Interviewer: The target is a LuxR C-terminal-related transcriptional regulator from Gammaproteobacteria.

Target sequence: EHKTLSISWSHYPESALLTHREKEILNKLRIGASNNEIARSLFISENTVKTHLYNLFKKIAVKNRTQAVSWANDNLRR

Starting nanobody, numbered sequentially like the target: QVQLVESGGGLVQPGGSLRLSCAASGFTFSSRLDGWYRQAPGKQRELVARFLDGGGTKYADSVKGRFTISGDNAKNTVYLQMNSLKPEDTAVYYCNADKWDWDTVEIIGEYWGQGTQVTVSS

Predicted complex (target, then binder):
């Protein structure tokens, strides 16, 4: 931790739509699932869920779960 | 403690190119580099280009195909290559990072650089 700060980024192609995984996570948020419950259901770590949530929040321009659920209710089918 | 310093702006003719740099320092585990924004006089700050943590990039529709965001982890630096510049690209360009709270799972703060002026002459 002496040479560089870890700055995570990538050069993937632009994504215009929510990914399958992002939609899955968002729909679970809508029904009240915890991060742990989401992690278990998707067979991933809780930290991986949190990374997906950060990316999701930036993609739809929200800052937290409450705002993300509100966005989903306005923009996605039930 | 977190500092973002933009550079590379200037005056350029339409059709020209510029490469902006954003040098980052003081980052912690909670610091999430976002990307580039711009603000023209009398307008709101808008996204230009950003990294998505874990994959992908996003560009404003007005710059797609002309601007390219990239990074150099060894230098803690993010770049914006701007080609085919137009008068409407005239703005102050800012680099941005977020403060991410891993416990509450929310974006709790923002870090901004001082900005670098890009002027495309008409």
């Amino acid at each position: 931790e002496h040479k560089t700060l870890s700055i995570s980024w990538s050069h993937y192609p632009e994504s215009a739509l929510l990914t399958h995984r992002e939609k899955e996570i968002l729909n679970k948020l809508r029904i009240g699932a915890s991060n742990n419950e989401i992690a278990r259901s998707l067979f991933i770590s809780e930290n991986t869920v949190k990374t997906h949530l950060y990316n999701l929040f930036k993609k739809i321009a929200v800052k937290n779960r409450t705002q993300a659920v509100s966005w989903a209710n306005d923009n996605l089918r039930r | 403690q977190v500092q973002l310093v933009e550079s590379g702006g200037g005056l350029v003719q339409p059709g020209g190119s510029l490469r902006l740099s954003c040098a980052a320092s003081g980052f912690t585990f909670s610091s999430r580099l976002d990307g580039w924004y711009r603000q023209a006089p009398g307008k709101q700050r808008e996204l230009v280009a950003r990294f998505l943590d874990g994959g992908g990039t996003k560009y404003a529709d007005s710059v797609k195909g002309r601007f390219t965001i990239s990074g150099d982890n060894a230098k803690n630096t993010v770049y914006l290559q701007m080609n085919s510049l137009k008068p409407e690209d005239t703005a102050v360009y800012y680099c941005n990072a977020d403060k991410w709270d891993w416990d509450t799972v929310e974006i709790i703060g923002e870090y901004w650089g001082q900005g670098t002026q890009v002027t495309v002459s008409s």

Designer: All structures and binding outcomes here come from computation, not measurement.

Interviewer: Does Gly26→Leu + Phe27→Leu + Phe51→Tyr + Gly55→Leu make the nanobody a weaker binder?

Designer: Not weaker, just about equivalent in the prediction. The pose shifts and Leu55 in CDR2 gains contact with target Asn55, but the other mutated positions make no lasting contact before or after. The starting design remains the current lead.

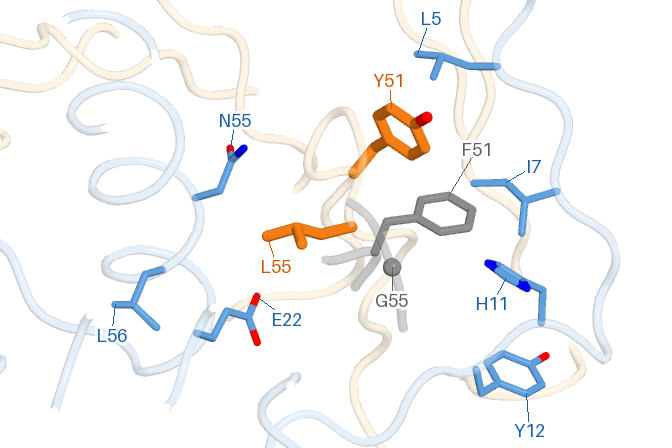
Gly55→Leu and Phe51→Tyr with target Asn55, Ile7 and Tyr12, showing old side chains in gray, new ones in orange and target residues in blue. The close-ups each come from a single predicted structure, whose polar contacts are dashed; the text goes by what most predictions agree on, which may be fewer bonds.

Interviewer: Does Arg32→Lys + Ile107→Phe favor or disfavor binding?

Designer: It disfavors predicted binding, so the pair is dropped. In CDR1, Lys32 rests against target Tyr54 as arginine does. In CDR3, Phe107 keeps isoleucine's backbone hydrogen bond and contact with target Lys63, but loses target Tyr54 and Lys58. The pose is different, and neither mutation can be blamed alone.

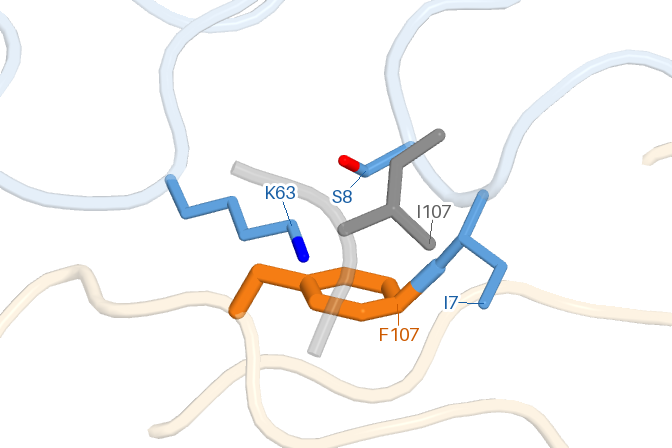
Ile107→Phe with target Ile7, Ser8 and Lys63, the old binder overlaid on the new pose.

Interviewer: Is the effect of Leu33→Phe + Leu52→Ile + Asp53→Gly + Asp98→Gln on affinity positive, negative or null?

Designer: Roughly null, as modelled. Phe33 and Ile52 pick up target Ile7 and Ser15, respectively. However, Gly53 loses a backbone hydrogen bond to target Asn55, and Gln98 gives up aspartate's salt bridge with target Lys58 and hydrogen bond to Tyr54. Gains and losses may cancel, and nothing is kept.

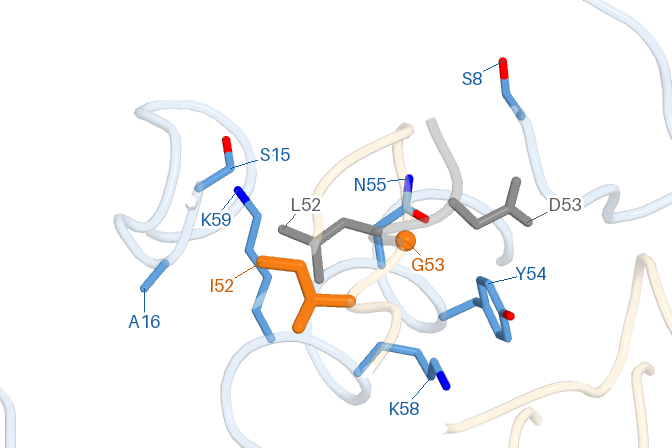
Leu52→Ile and Asp53→Gly with target Ser15, Asn55 and Lys58.

Interviewer: True or false: Arg32→Lys + Asp53→Gly weakens binding.

Designer: False, it is predicted to strengthen it, and this mutant becomes the current lead. Lys32 retains target Tyr54, while Gly53 trades the hydrogen bond for glancing contact with target Tyr54, Asn55 and Lys58. Removing a side chain may let CDR2 settle more comfortably against that helix, though neither mutation is isolated.

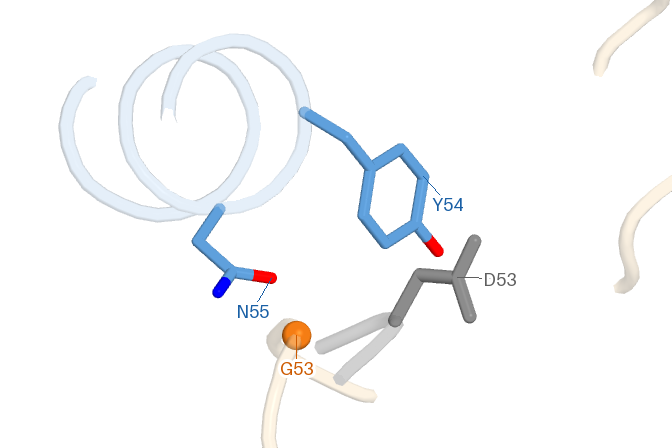
Asp53→Gly with target Tyr54 and Asn55, the old binder overlaid on the new pose.

Interviewer: Would Val105→Leu + Glu110→Tyr leave binding unaffected?

Designer: No, predicted binding drops, and the current lead stays. Val105 in CDR3 nestles against target Lys50, Leu53, Tyr54 and Phe57, whereas leucine keeps only Lys50, perhaps being too long for the site. Neutral Tyr110 also forfeits glutamate's salt bridge with target Lys63.

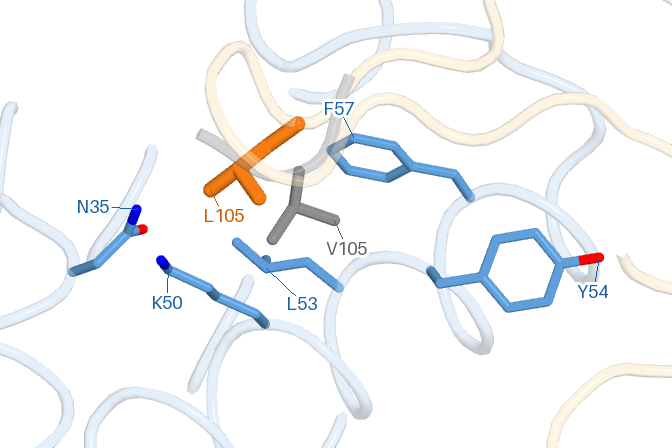
Val105→Leu with target Lys50, Leu53, Tyr54 and Phe57.

Interviewer: Does Gly53→Asn + Tyr59→Val + Thr104→Ser + Glu110→Arg give a weaker binder?

Designer: Yes, far weaker in the model, so it is discarded. Arg110 replaces the salt bridge to target Lys63 with a positive charge near target Lys58, which probably repels it. Asn53 adds contacts with target Thr51, Tyr54 and Asn55, but the pose shifts and binder Lys32 leaves Tyr54. Binder positions 59 and 104 make no sustained contact either way.

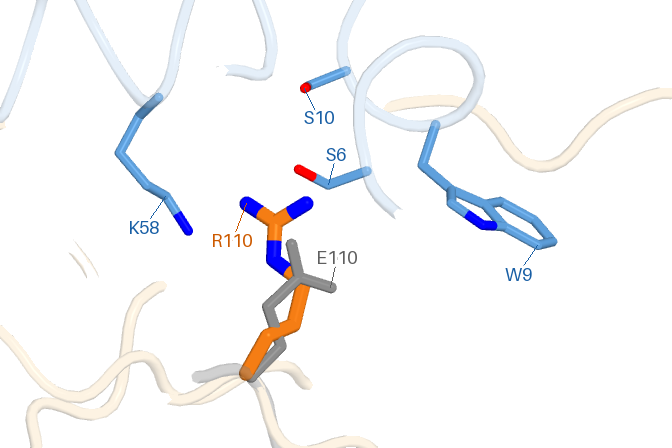
Glu110→Arg with target Trp9 and Lys58, the old binder overlaid on the new pose.

Interviewer: Does Leu52→Phe + Ile107→Pro help or hinder binding?

Designer: It greatly hinders predicted binding, and the current lead stands. The mutant cannot be placed reliably, so only the old contacts offer clues. Leu52 lies against target Lys59, and Ile107 bonds backbone to backbone with target Lys63. Proline lacks an amide hydrogen and constrains the loop, which could break that pairing.

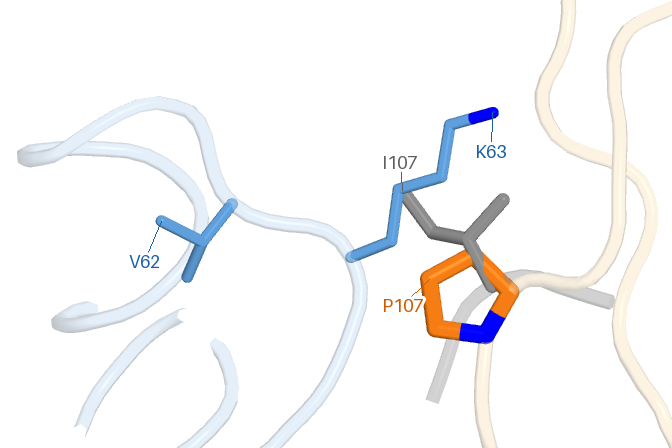
Ile107→Pro with target Val62 and Lys63, the mutant overlaid on the earlier pose.

Interviewer: Is the effect of Phe51→Ala + Val105→Trp positive, negative or null?

Designer: Strongly negative in the prediction, with no trustworthy pose, and neither is kept. Tryptophan may overfill valine's site by target Leu53 and Phe57. Phe51 in CDR2 makes a backbone hydrogen bond to target Lys58, and removing its ring might unsettle that stretch of the binder.

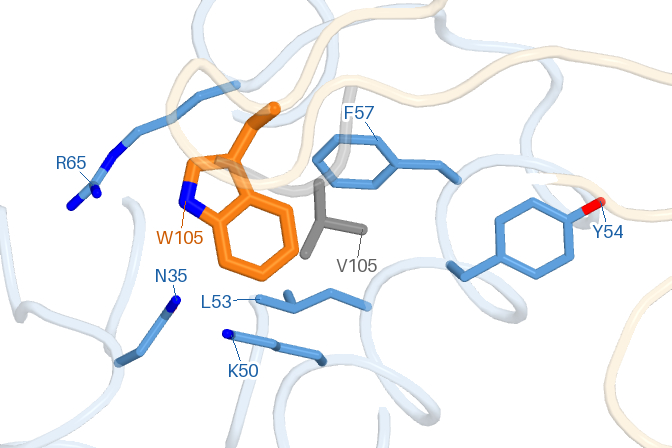
Val105→Trp with target Lys50, Leu53, Tyr54 and Phe57.

Interviewer: True or false: Asp34→Asn + Arg50→Thr + Asn96→Asp + Glu106→Asp weakens binding.

Designer: True, predicted binding is much weaker and the pose uncertain, so all are dropped. In the current lead, Asp34 forms salt bridges with target Lys3 and Lys58, which neutral asparagine cannot do. Arg50 hydrogen-bonds to the target Lys58 backbone, Asn96 bonds to target Lys3, and Glu106 touches target Asn64. Disturbing this polar network is a plausible cause.

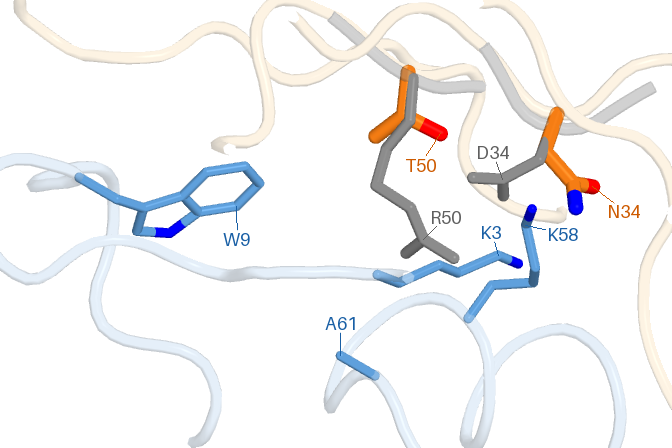
Arg50→Thr and Asp34→Asn with target Lys3 and Lys58, the mutant overlaid on the earlier pose.

Interviewer: Would Leu33→Phe + Gly56→Leu + Asp98→Gln + Ile107→Phe leave binding unchanged?

Designer: No, predicted binding rises, and this mutant becomes the current lead. Gln98 in CDR3 exchanges aspartate's salt bridge with target Lys3 for a hydrogen bond to target Lys58. Phe107 preserves the backbone pairing with target Lys63, Leu56 brushes target Leu17 and Lys59, and Phe33 has no lasting contact. Three of these mutations appear in earlier mutants that bring no gain, so context seems to matter, and none earns sole credit.

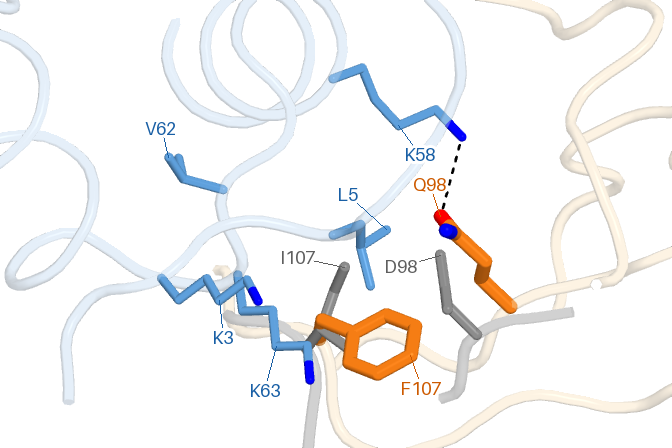
Ile107→Phe and Asp98→Gln with target Lys3, Lys58 and Lys63.

Interviewer: Is the binder weaker with Phe51→Ile + Gly53→Arg + Tyr59→Val + Gln98→Pro?

Designer: Yes, far weaker by prediction, and the current lead holds. Pro98 touches target Trp9 but cannot supply glutamine's hydrogen bond. Arg53 presses against target Asn55, while Ile51 and Val59 make no stable contact. The shifted binder gains contacts around target Tyr12, but its Asp34 and Arg50 both lose their bonds to target Lys58, apparently a poor exchange.

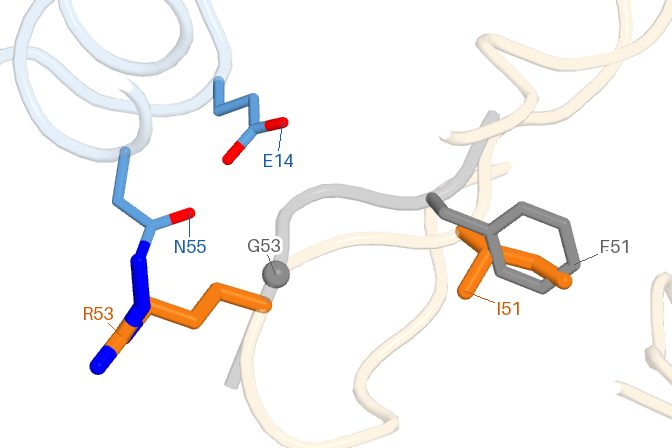
Gly53→Arg and Phe51→Ile with target Glu14 and Asn55, the old binder overlaid on the new pose.

Interviewer: Does Gly53→Arg + Leu56→Tyr favor or disfavor binding?

Designer: It heavily disfavors modelled binding and is set aside. Arg53 again meets target Asn55, and Tyr56 loses leucine's light contacts. Binder Arg50 and Gln98, though unchanged, lose their hydrogen bonds to target Lys58. A bulky residue at 53 may push the binder out of position.

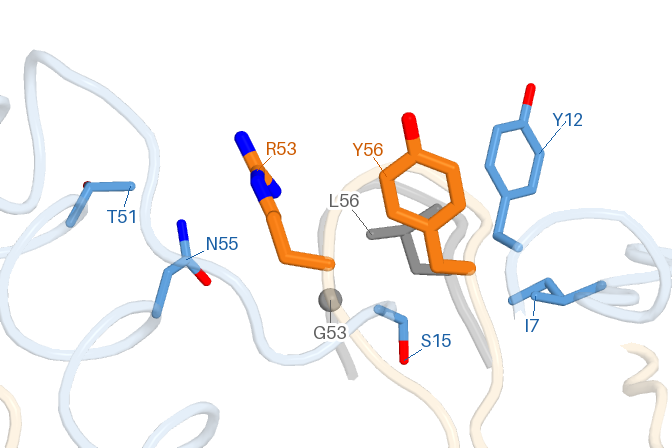
Gly53→Arg and Leu56→Tyr with target Tyr12, Thr51 and Asn55, the old binder overlaid on the new pose.

Interviewer: For Arg50→Gln + Gly54→Arg + Glu106→Arg + Phe107→Leu, is the effect positive, negative or null?

Designer: Negative, as computed, so the current lead stays. Arg54 gains a salt bridge with target Glu22 but sits near positively charged target Lys59. Gln50 loses arginine's hydrogen bond to the target Lys58 backbone, which may outweigh relieving the like charges there. Arg106 and Leu107 retain target Asn64 and Lys63, respectively.

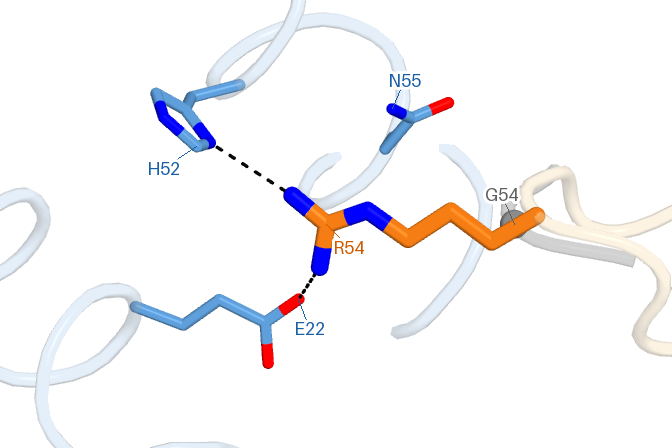
Gly54→Arg with target Glu22, His52 and Asn55, the old binder overlaid on the new pose.

Interviewer: True or false: Leu52→Trp + Gly53→Thr makes a weaker binder.

Designer: True, a much weaker one in the model, and it is not kept. Trp52 touches target Lys58 as well as Lys59, and Thr53 leans on target Asn55 and Lys59, which glycine only grazes. Yet binder Gln98 loses its bond to target Lys58. The extra CDR2 bulk seems to displace the binder.

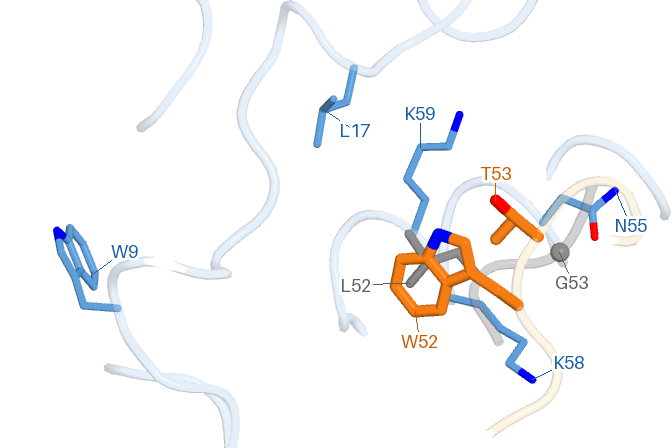
Leu52→Trp and Gly53→Thr with target Asn55, Lys58 and Lys59.

Interviewer: Would binding be unaffected by Leu52→Asn + Gly53→Ala + Glu106→Arg + Phe107→Pro?

Designer: No, predicted binding falls sharply, with no dependable pose, and the current lead remains. Proline again threatens the backbone pairing with target Lys63, while polar Asn52 replaces a hydrophobic side chain lying against target Lys59. The roles of Ala53 and Arg106 cannot be separated from those.

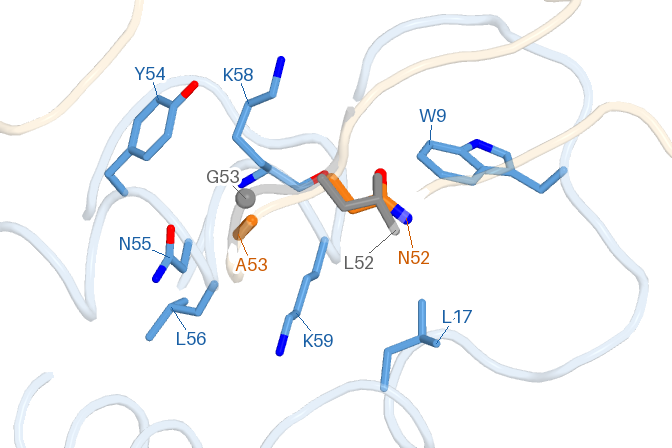
Leu52→Asn and Gly53→Ala with target Asn55, Lys58 and Lys59, the mutant overlaid on the earlier pose.

Interviewer: Does Gln98→Tyr + Phe107→Tyr weaken binding?

Designer: Yes, greatly in the prediction, so both are dropped. Tyr98 hydrogen-bonds to target Tyr54 and Lys58, and Tyr107 adds target Ile7 while keeping Lys63. The local contacts don't explain the decline. The shifted pose might, since binder Arg50 loses its bond to target Lys58, Leu52 leaves target Lys59, and Val105 leaves target Tyr54.

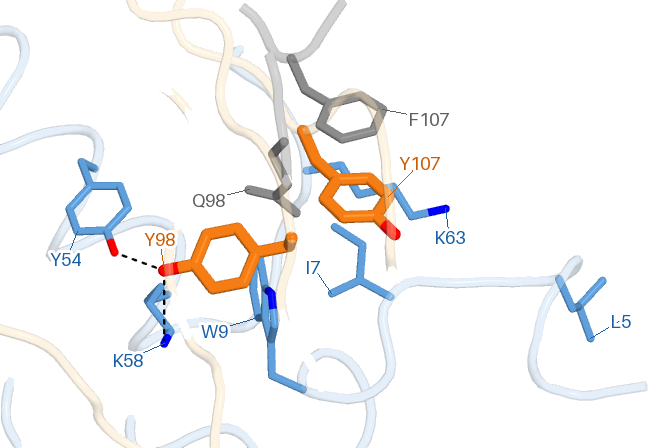
Phe107→Tyr and Gln98→Tyr with target Ile7, Tyr54, Lys58 and Lys63.

Interviewer: Does Lys32→Phe + Trp100→Phe + Trp102→Phe + Phe107→Ile favor or disfavor binding?

Designer: It strongly disfavors predicted binding and is not carried forward. Phe32, Phe100 and Ile107 keep their predecessors' target partners, but Phe102 moves from target Tyr54 to Lys50. Binder Val105 also loses Tyr54, and Gln98 loses its hydrogen bond. The smaller CDR3 rings may hold the loop less well against the helix.

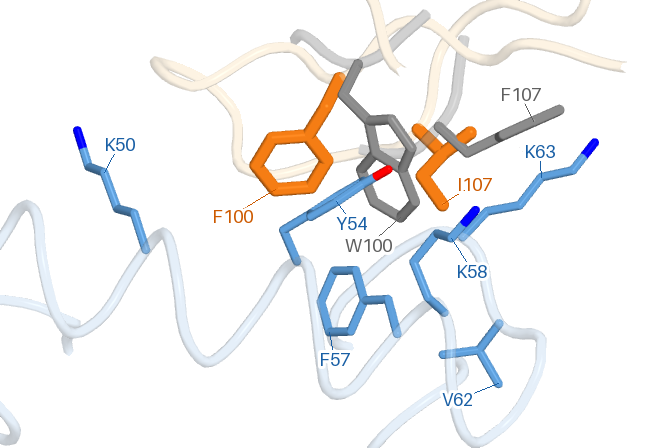
Trp100→Phe and Phe107→Ile with target Tyr54, Phe57 and Lys63.

Interviewer: Which design is best overall?

Designer: The current lead, carrying Arg32→Lys + Leu33→Phe + Asp53→Gly + Gly56→Leu + Asp98→Gln + Ile107→Phe. It is predicted to bind far better than the start, with a confidently modelled interface.

Final sequence: QVQLVESGGGLVQPGGSLRLSCAASGFTFSSKFDGWYRQAPGKQRELVARFLGGGLTKYADSVKGRFTISGDNAKNTVYLQMNSLKPEDTAVYYCNAQKWDWDTVEFIGEYWGQGTQVTVSS

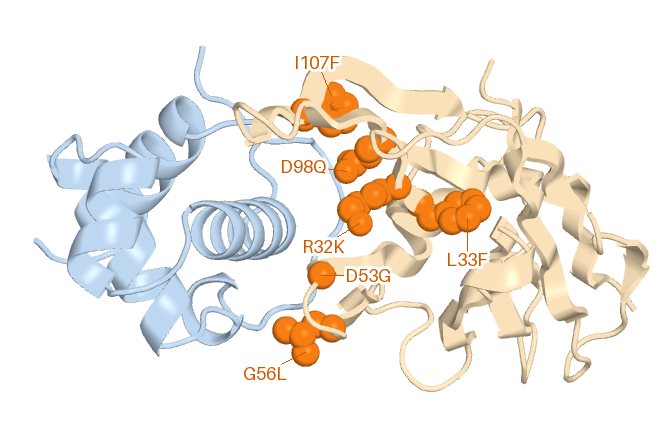
The final complex, with the target pale blue, the binder pale orange and side chains differing from the start as orange spheres.

Interviewer: What does this target want from a binder?

Designer: The predictions favor covering the helix face around target Tyr54 and Phe57 with large aromatics, binder Trp100 and Trp102, alongside compact Val105 and Lys32. They favor polar partners for target Lys58: acidic Asp34 for a salt bridge, Gln98 for a hydrogen bond, and Arg50 to reach its backbone. Binder position 107 should pair its backbone with target Lys63, using phenylalanine in the best combination. Beside target Asn55 and Lys59, the preference is for Gly53 and moderately sized, hydrophobic Leu52.

Because the mutations come in groups, the warnings are inferences. The predictions argue against proline at binder position 107, enlarging 53 or 105, large rings at 52, and replacing acidic Glu110 near the target's lysines. They also favor preserving the bonds around target Lys58 over adding contacts elsewhere.